The target is a bacterial protein of the DUF1007 family. Its binding site is a largely helical surface, bordered by strands and loops, that mixes aromatic, aliphatic and polar side chains.

Target sequence: MGKGWRRLVACVLLTFSVEASHAHPHVWVTMKCQIIFGADGSIVGVRHAWSFDEMSSAYITLGTGNGQKGIFSPEKLASLAEAQVASLKSSDYFTSATVNGIKQQFEPSADYRLESVAGVLTLHFTLPFRSPLTGQTLELEIYDPSYFVDISFAKQEPVELVNPPTRCKFAITPQTWTQVANKIAVTCP

Starting design, a 64-residue minibinder: DILEKNQKITEAIFNGGSEEEIQKLIKELKEEVKEELGFSDDETDAYVERMIAVGLYFYKIFNQ

The predicted pose of the binder on its target:
Amino acid sequence: MGKGWRRLVACVLLTFSVEASHAHPHVWVTMKCQIIFGADGSIVGVRHAWSFDEMSSAYITLGTGNGQKGIFSPEKLASLAEAQVASLKSSDYFTSATVNGIKQQFEPSADYRLESVAGVLTLHFTLPFRSPLTGQTLELEIYDPSYFVDISFAKQEPVELVNPPTRCKFAITPQTWTQVANKIAVTCP
Amino acid sequence: DILEKNQKITEAIFNGGSEEEIQKLIKELKEEVKEELGFSDDETDAYVERMIAVGLYFYKIFNQ
């Protein structure tokens, strides 16, 4: 891998970083997801918890301050969470939702915060639906189409239904070589 | 320290540092990664490529 490859990488980093990210991911996220029901049994929103890989967490930590590991002011964490959520808005937060095959819209993200536990940063944020969902089946797809960020379900309790009507259930389909997106299917009889 | 060297590379790229400065910083980062982590040349190149990509990604988010 001589000079030609290094020049190509530098060129991509300066001009075409999107194309480089399509080759393989650079940021890894472990996801937990909550499906939030309202009192009338409608689905009112989705709450994400995205935990960043160690390199990404360390770089975010370096960006927060004075170079001391694990020291964060509440104000700085809040500003970093806001910046991350604002950046995700243009990509629809890597999240799409359909009810009976019809695409649903989110309001701008709410209730976001960034937490640090043992050097791992977790971004929490809520995606409220523009209108509460009353269909019998919700499908969520969660992935970065550019592949720069790889999102995987957590191994333990990756999905929770919050205040569901009686007998709601969910199924998970992880992203694979043949499955473009992580999927969560929620069915309420 | 490796992360701090990468931060300098990222800042140089975004703030219009010279190509010579950026290439010097990248070379210094590769030497440190290779020595501290015991990587081969190919492993070092891949690791530093990822470091720069991740650094640029978050720098853009936090400095818009």

The binder lays its third helix across the site, from target His26 and Asp53, past Met55 and Tyr59, to Ala83 and Gln84. Its first helix meets target Ala58 and Leu62. Each variant is built on the best design so far and compared with it, and changes always refer to the binder. All structures and shifts in binding here are predicted, not measured.

Binder Lys30, in the second helix, has no lasting contact with the target. Does K30F damage binding?

Result: It does; predicted binding suffers badly. The variant cannot be placed reliably on the target, so contacts offer no explanation.

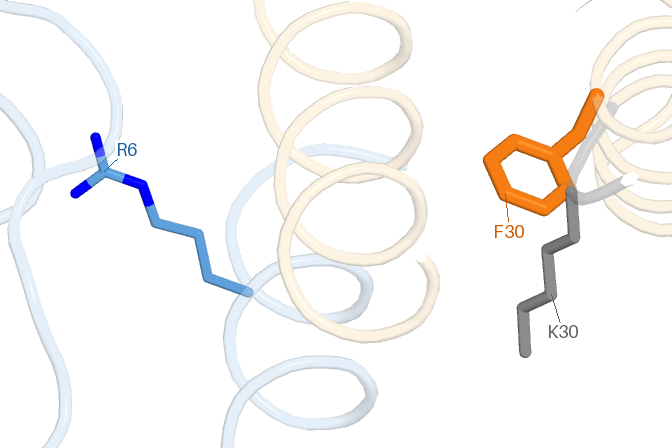
K30F near target Arg6, with the old side chain gray, the new one orange and target residues blue. Each close-up shows one of several predicted models, with close polar atoms joined by dashes; the text counts only contacts that most of the models share.

Binder Glu4 grazes target Leu62, while Lys30 and Asp42 sit clear of the interface. Will the target be bound less tightly after E4R, K30E and D42N?

Result: No, about equally tightly in the model, and the changes are dropped. The binder shifts, with Arg4 against target Leu62 and Glu30 against target Met1. Lysine thus seems dispensable at position 30, suggesting that phenylalanine itself was the earlier problem.

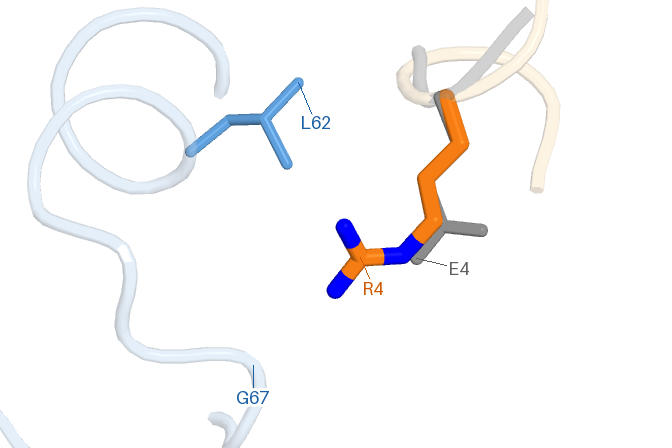
E4R with target Leu62 and Gly67.

In the third helix, Phe62 rests on target Ile60, Leu80, Ala83 and Gln84; binder Asp45 and Tyr59 have no regular partners. How do D45N, Y59V and F62A change binding?

Result: They erode predicted binding. The binder moves, and Ala62 falls out of contact. That loss is a plausible cause, though the other changes may contribute.

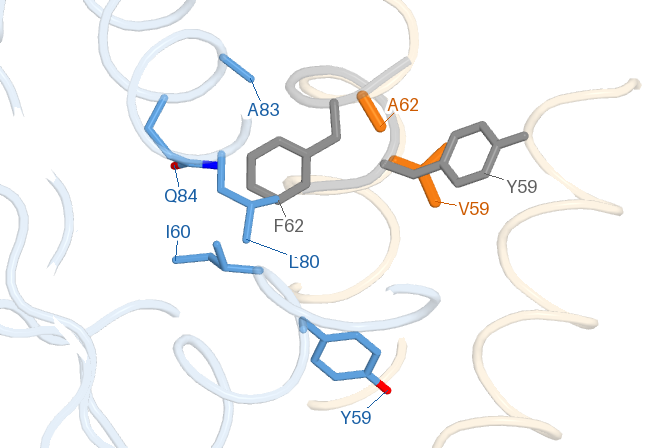
F62A and Y59V with target Tyr59, Ile60, Leu80, Ala83 and Gln84.

Is F62N alone, replacing that same ring on the target's helices, bad news for binding?

Result: No, the prediction is good news, and this becomes the best design so far. Asn62 hydrogen-bonds to the backbone of target Ile60, and the binder resettles so that its Phe58 reaches target Gln84. A small amide may anchor this helix end while allowing a better seating.

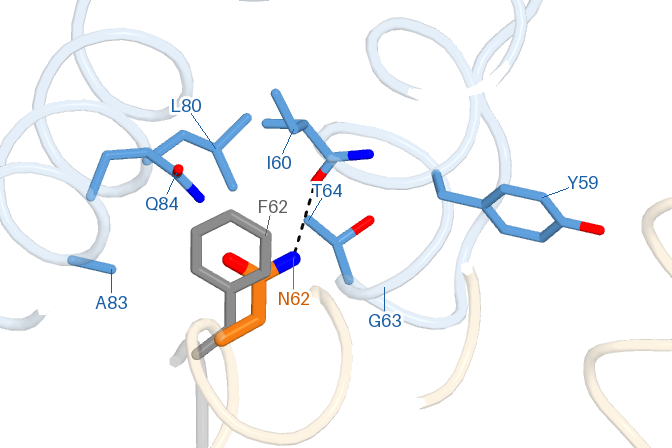
F62N with target Ile60, Leu80, Ala83 and Gln84.

Binder Met51 touches target Met55, Ile61 covers target Ala83, Gln84 and Ser87, and Ile13 lies outside the interface. Do I13E, M51K and I61V damage binding?

Result: They do; modelled binding falls sharply. The binder shifts, although Val61 retains the same partners and Lys51 touches target Met55 and Tyr59. New charges at formerly hydrophobic positions may be costly, but no change is isolated.

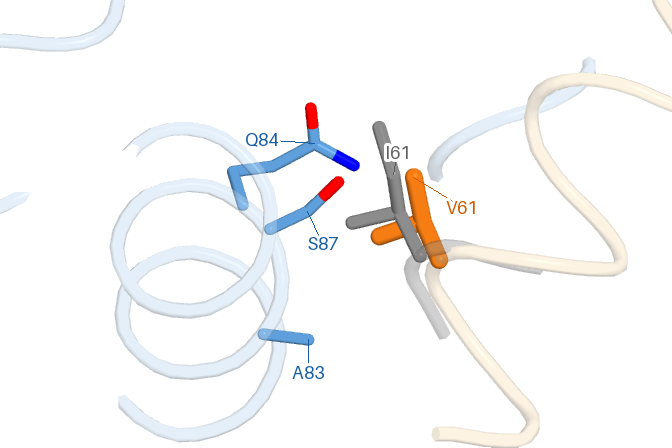
I61V with target Ala83, Gln84 and Ser87.

Binder Arg50 forms a salt bridge with target Asp53, hydrogen-bonds to the backbone of target His26, and lies against that residue, Trp28 and Met55. Will R50E loosen the hold?

Result: Yes, weaker binding is predicted. In a shifted pose, Glu50 contacts only target His26, with a hydrogen bond. The salt bridge is gone, and an acid probably makes a poor neighbor for target Asp53.

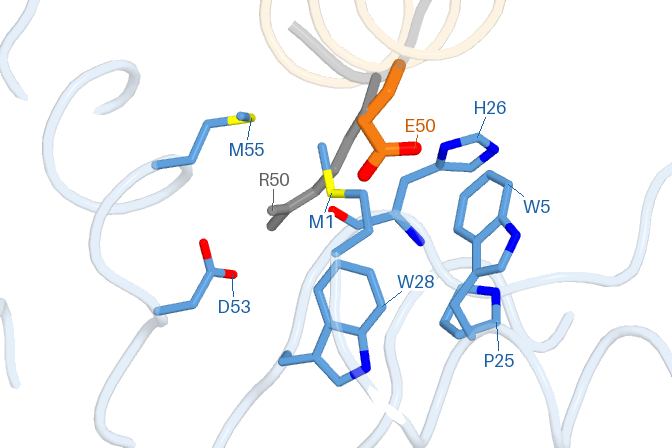
R50E with target His26, Trp28, Asp53 and Met55.

Binder Leu3 now leans on target Tyr59, Glu49 hydrogen-bonds to target His26, and Ala53 meets target His26 and Phe148. What do L3V, E49K and A53L do to binding?

Result: They leave computed binding about as is and are not kept. Val3 adds target Leu62, Lys49 turns to target Leu13 and Phe16, and Leu53 also reaches Leu13. Extra contact need not bring a net gain.

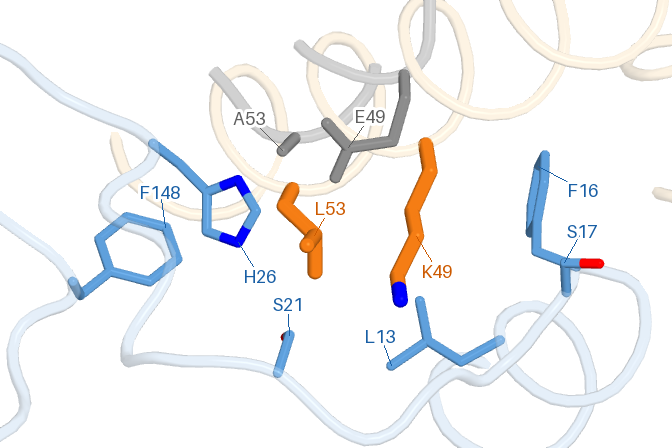
E49K and A53L with target Leu13, Phe16, His26 and Phe148.

In the binder's first helix, Asn6 sits against target Tyr59 and hydrogen-bonds to it. Is N6K bad news?

Result: Yes, very bad news for predicted binding. Lys6 still touches the tyrosine but lacks the hydrogen bond, and binder Leu3 loses its contact there. A long, charged side chain may disturb the packing around this ring.

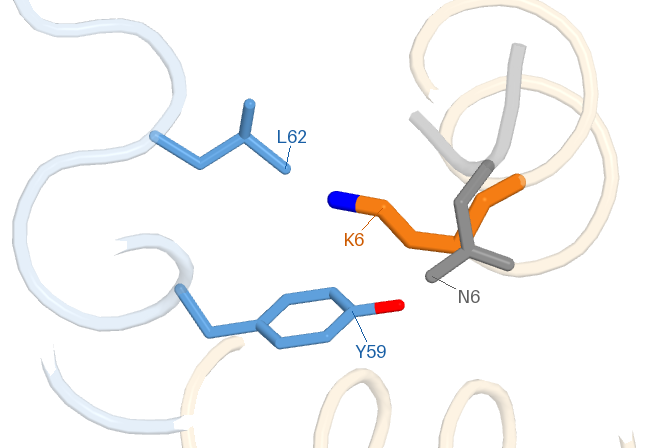
N6K with target Tyr59 and Leu62.

Binder Ile61 lies across target Ala83, Gln84 and Ser87. Does I61Q harm binding?

Result: It does, severely, according to the prediction. Gln61 hydrogen-bonds to target Gln84 and still touches Ser87, but gives up the packing against Ala83 and Gln84. This helix face appears to prefer a nonpolar partner.

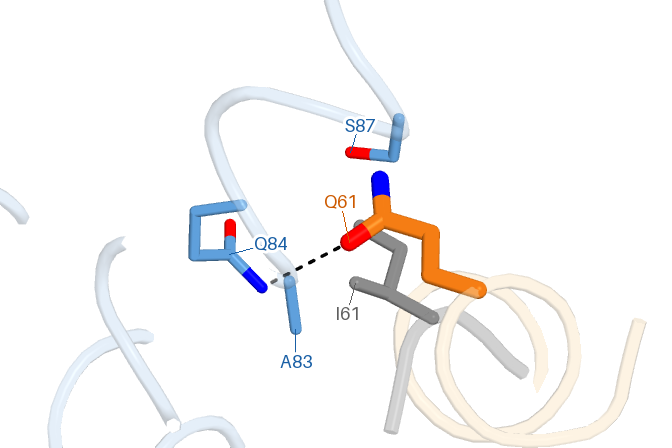
I61Q with target Ala83, Gln84 and Ser87.

Binder Leu3 and Asn6 both contact target Tyr59, while Gly17 occupies a loop off the interface. Will the target be held less tightly after L3Y, N6G and G17A?

Result: No, more tightly in the model, and these changes join F62N in the best design so far. Tyr3 spreads over target Met55, Ala58 and Tyr59, and its backbone hydrogen-bonds to the last. Gly6 only skims that tyrosine. The broader ring plausibly helps, perhaps with glycine making room, but the credit belongs to the set.

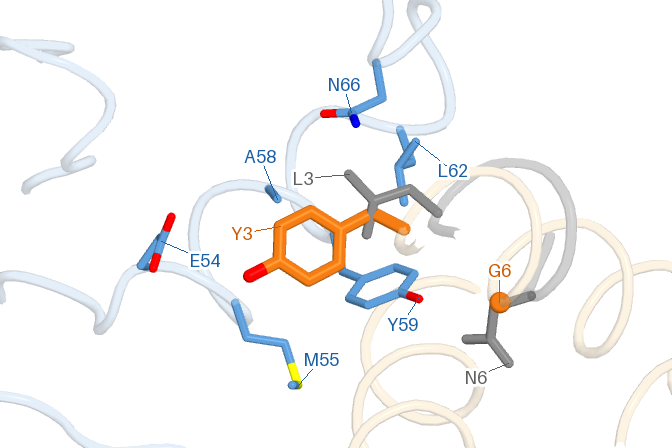
L3Y and N6G with target Met55, Ala58, Tyr59 and Leu62.

Binder Ala53 sits against target His26 and Phe148. How does A53I affect binding?

Result: Predicted binding holds roughly steady, so alanine stays. Ile53 adds target Leu13, while binder Glu49 loses its hydrogen bond to target His26 and Arg50 its packing there. Gains and losses may cancel.

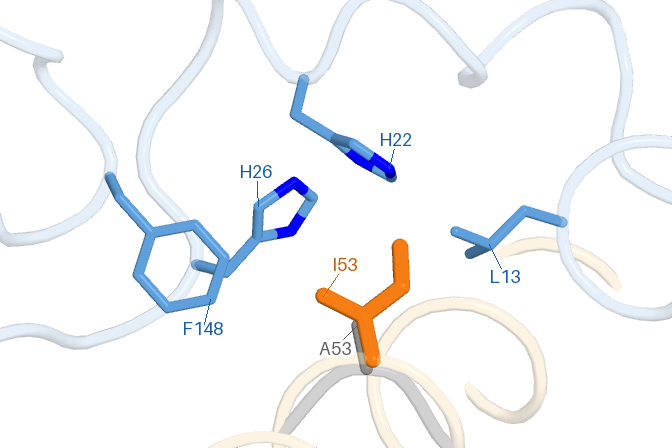
A53I with target Leu13, His26 and Phe148, the old binder overlaid on the new pose.

Binder Tyr3 covers target Met55, Ala58 and Tyr59, Glu4 brushes target Leu62, and Glu49 bonds to target His26. Do Y3E, E4K and E49S spell trouble?

Result: Yes, binding is expected to weaken. Glu3 gains a salt bridge to target Lys69 but retains only Ala58 of its old partners. Lys4 and Ser49 make just glancing contact. The ion pair probably cannot replace the ring's packing, though the other changes may matter.

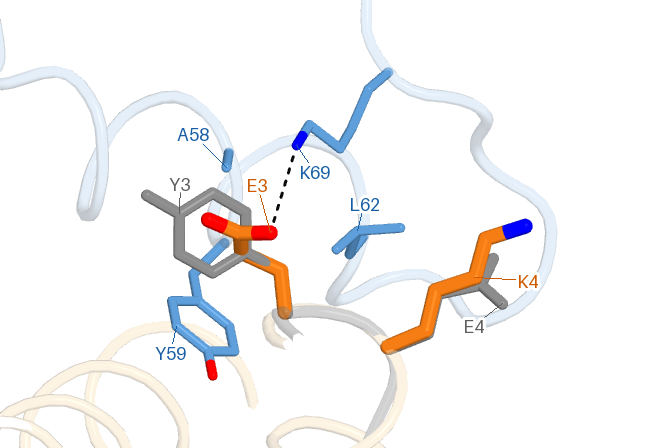
Y3E and E4K with target Ala58, Tyr59, Leu62 and Lys69, the old binder overlaid on the new pose.

Binder Tyr57 rests on target Val27 and Phe148, Tyr3 occupies the patch around target Tyr59, and Asp1 has no settled partner. Do D1E, Y3D and Y57F damage binding?

Result: They do; computed binding suffers. Phe57 preserves the old contacts and Glu1 stays free, but Asp3 loses touch with the target. That points toward position 3 without proving it.

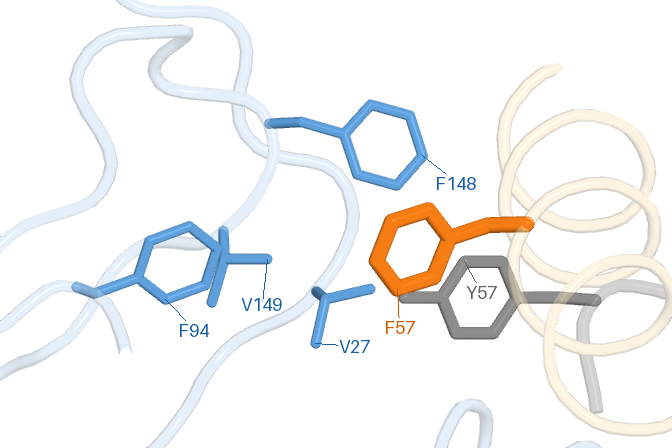
Y57F with target Val27, Phe94, Phe148 and Val149.

Will A53Y, replacing the alanine beside target His26 and Phe148, loosen binding?

Result: No, the modelled grip is about the same, and the change is set aside. Tyr53 keeps those neighbors and adds target Leu13, while binder Glu49 loses its bond to target His26. The position seems to accept bulk without rewarding it.

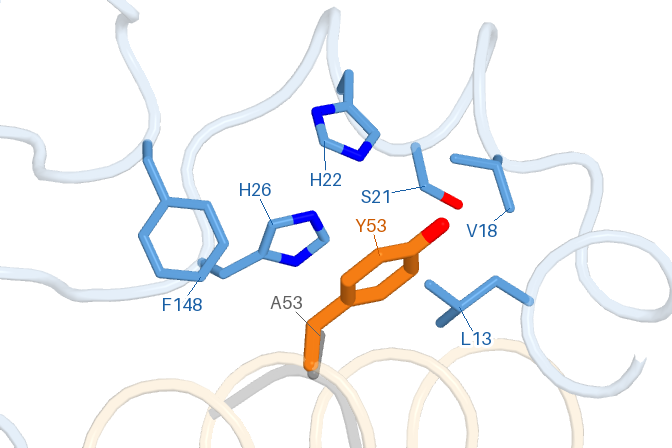
A53Y with target Leu13, His26 and Phe148, the old binder overlaid on the new pose.

Binder Tyr47 touches target Met55, Glu4 grazes target Leu62, and Ala53 meets target His26 and Phe148. How do E4D, Y47R and A53I change binding?

Result: They leave predicted binding much as it is and are not carried forward. Asp4 forms a salt bridge with target Lys69, and Arg47 with target Glu54. Ile53 keeps alanine's partners, but binder Glu49 and Arg50 again lose contacts with target His26. Surface salt bridges often earn little because water competes for the charges, which may apply here.

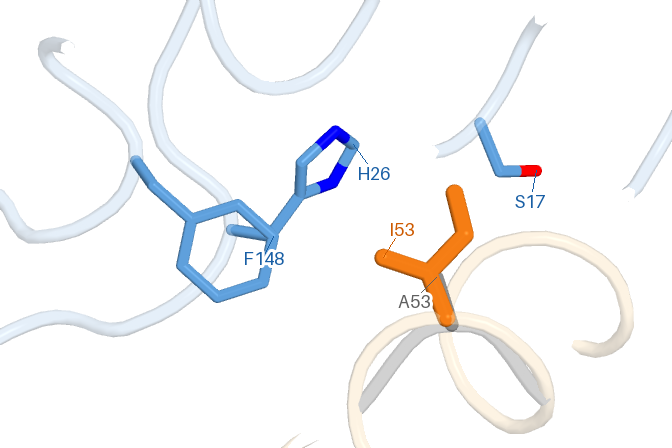
A53I with target Ser17, His26 and Phe148, the old binder overlaid on the new pose.

Binder Ile2 and Glu4 lightly touch target Tyr59 and Leu62, respectively, while Arg50 engages target His26, Asp53 and Met55. Are I2V, E4D and R50H bad news?

Result: Yes, predicted binding drops steeply. Val2 and Asp4 make little or no contact. His50 keeps the bond to target His26's backbone and nestles against His26, Trp28 and Met55, but lacks the salt bridge. As with R50E, that missing charge pair is the leading suspect.

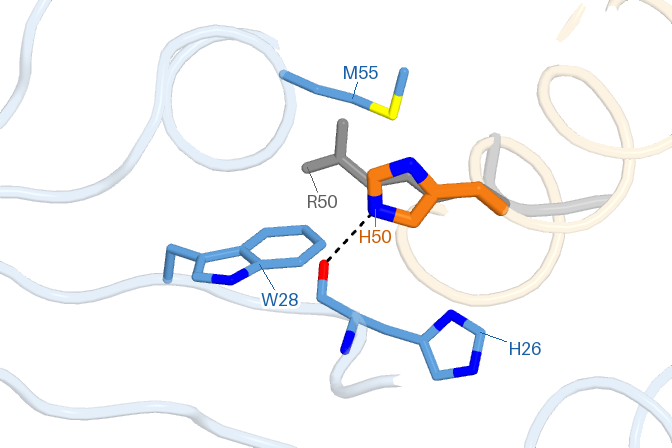
R50H with target His26, Trp28 and Met55, the old binder overlaid on the new pose.

Binder Gln7 lies against target Leu62 and Tyr47 against target Met55, while Asp1 is unengaged. Do D1Q, Q7D and Y47I hurt binding?

Result: They do; the prediction is far worse. No trustworthy pose emerges, so the new contacts and the responsible change remain uncertain.

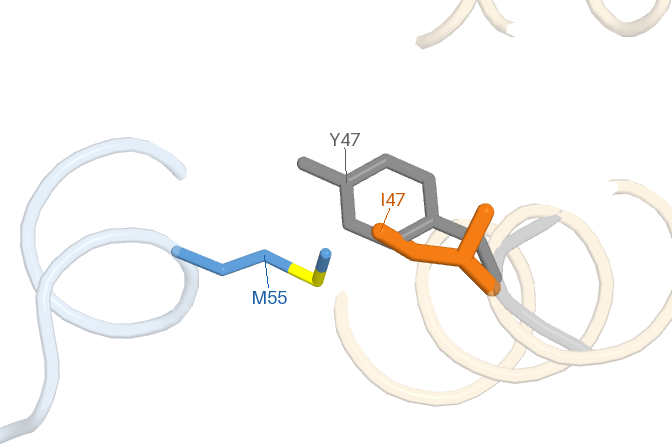
Y47I with target Met55, the variant overlaid on the earlier design's pose.

Binder Gly55, in the third helix, only just reaches target Tyr59. Will the target be bound less tightly after G55M?

Result: Yes, far less tightly in the model. The new methionine presses against the tyrosine and the binder moves. Glycine probably leaves space that the close fit needs.

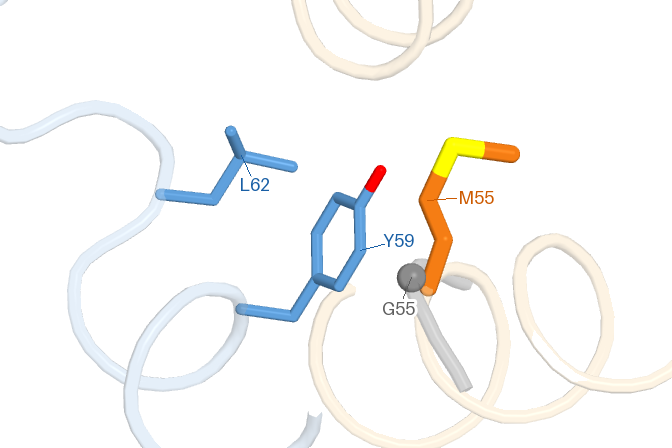
G55M with target Tyr59 and Leu62, the old binder overlaid on the new pose.

The best design overall carries L3Y, N6G, G17A and F62N. It is predicted to bind far better than the start, with a confidently modelled interface.

Final sequence: DIYEKGQKITEAIFNGASEEEIQKLIKELKEEVKEELGFSDDETDAYVERMIAVGLYFYKINNQ

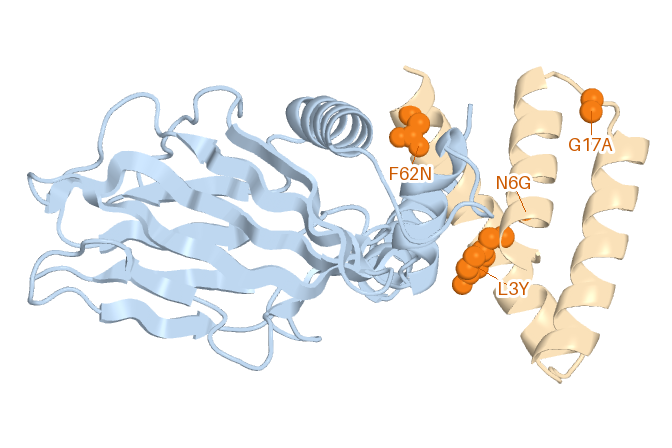
The final complex, with the target pale blue, the binder pale orange and side chains that differ from the start as orange spheres.

The predictions favor a third helix with a nonpolar face and a polar anchor toward each end. Binder Arg50 pairs with target Asp53, and Asn62 bonds to the backbone of target Ile60. Binder Tyr47 and Met51 cover target Met55, Tyr57 meets target Val27 and Phe148, and hydrophobic Ile61 lies over target Ala83 and Gln84. Binder Val54 and Phe58 fill the center around target Ser56 and Tyr59, though neither was varied. On the first helix, the favored combination is an aromatic ring at position 3 with glycine at 6.

They disfavor glutamate or histidine at binder position 50, glutamine at 61, lysine at 6, bulk at 55 and phenylalanine at 30. Acids at 3 also fare poorly, although they, like His50, appear only alongside other changes. Larger side chains at 53 and extra peripheral salt bridges bring no clear predicted gain, so the priorities are to keep the Arg50 charge pair and leave room for target Tyr59.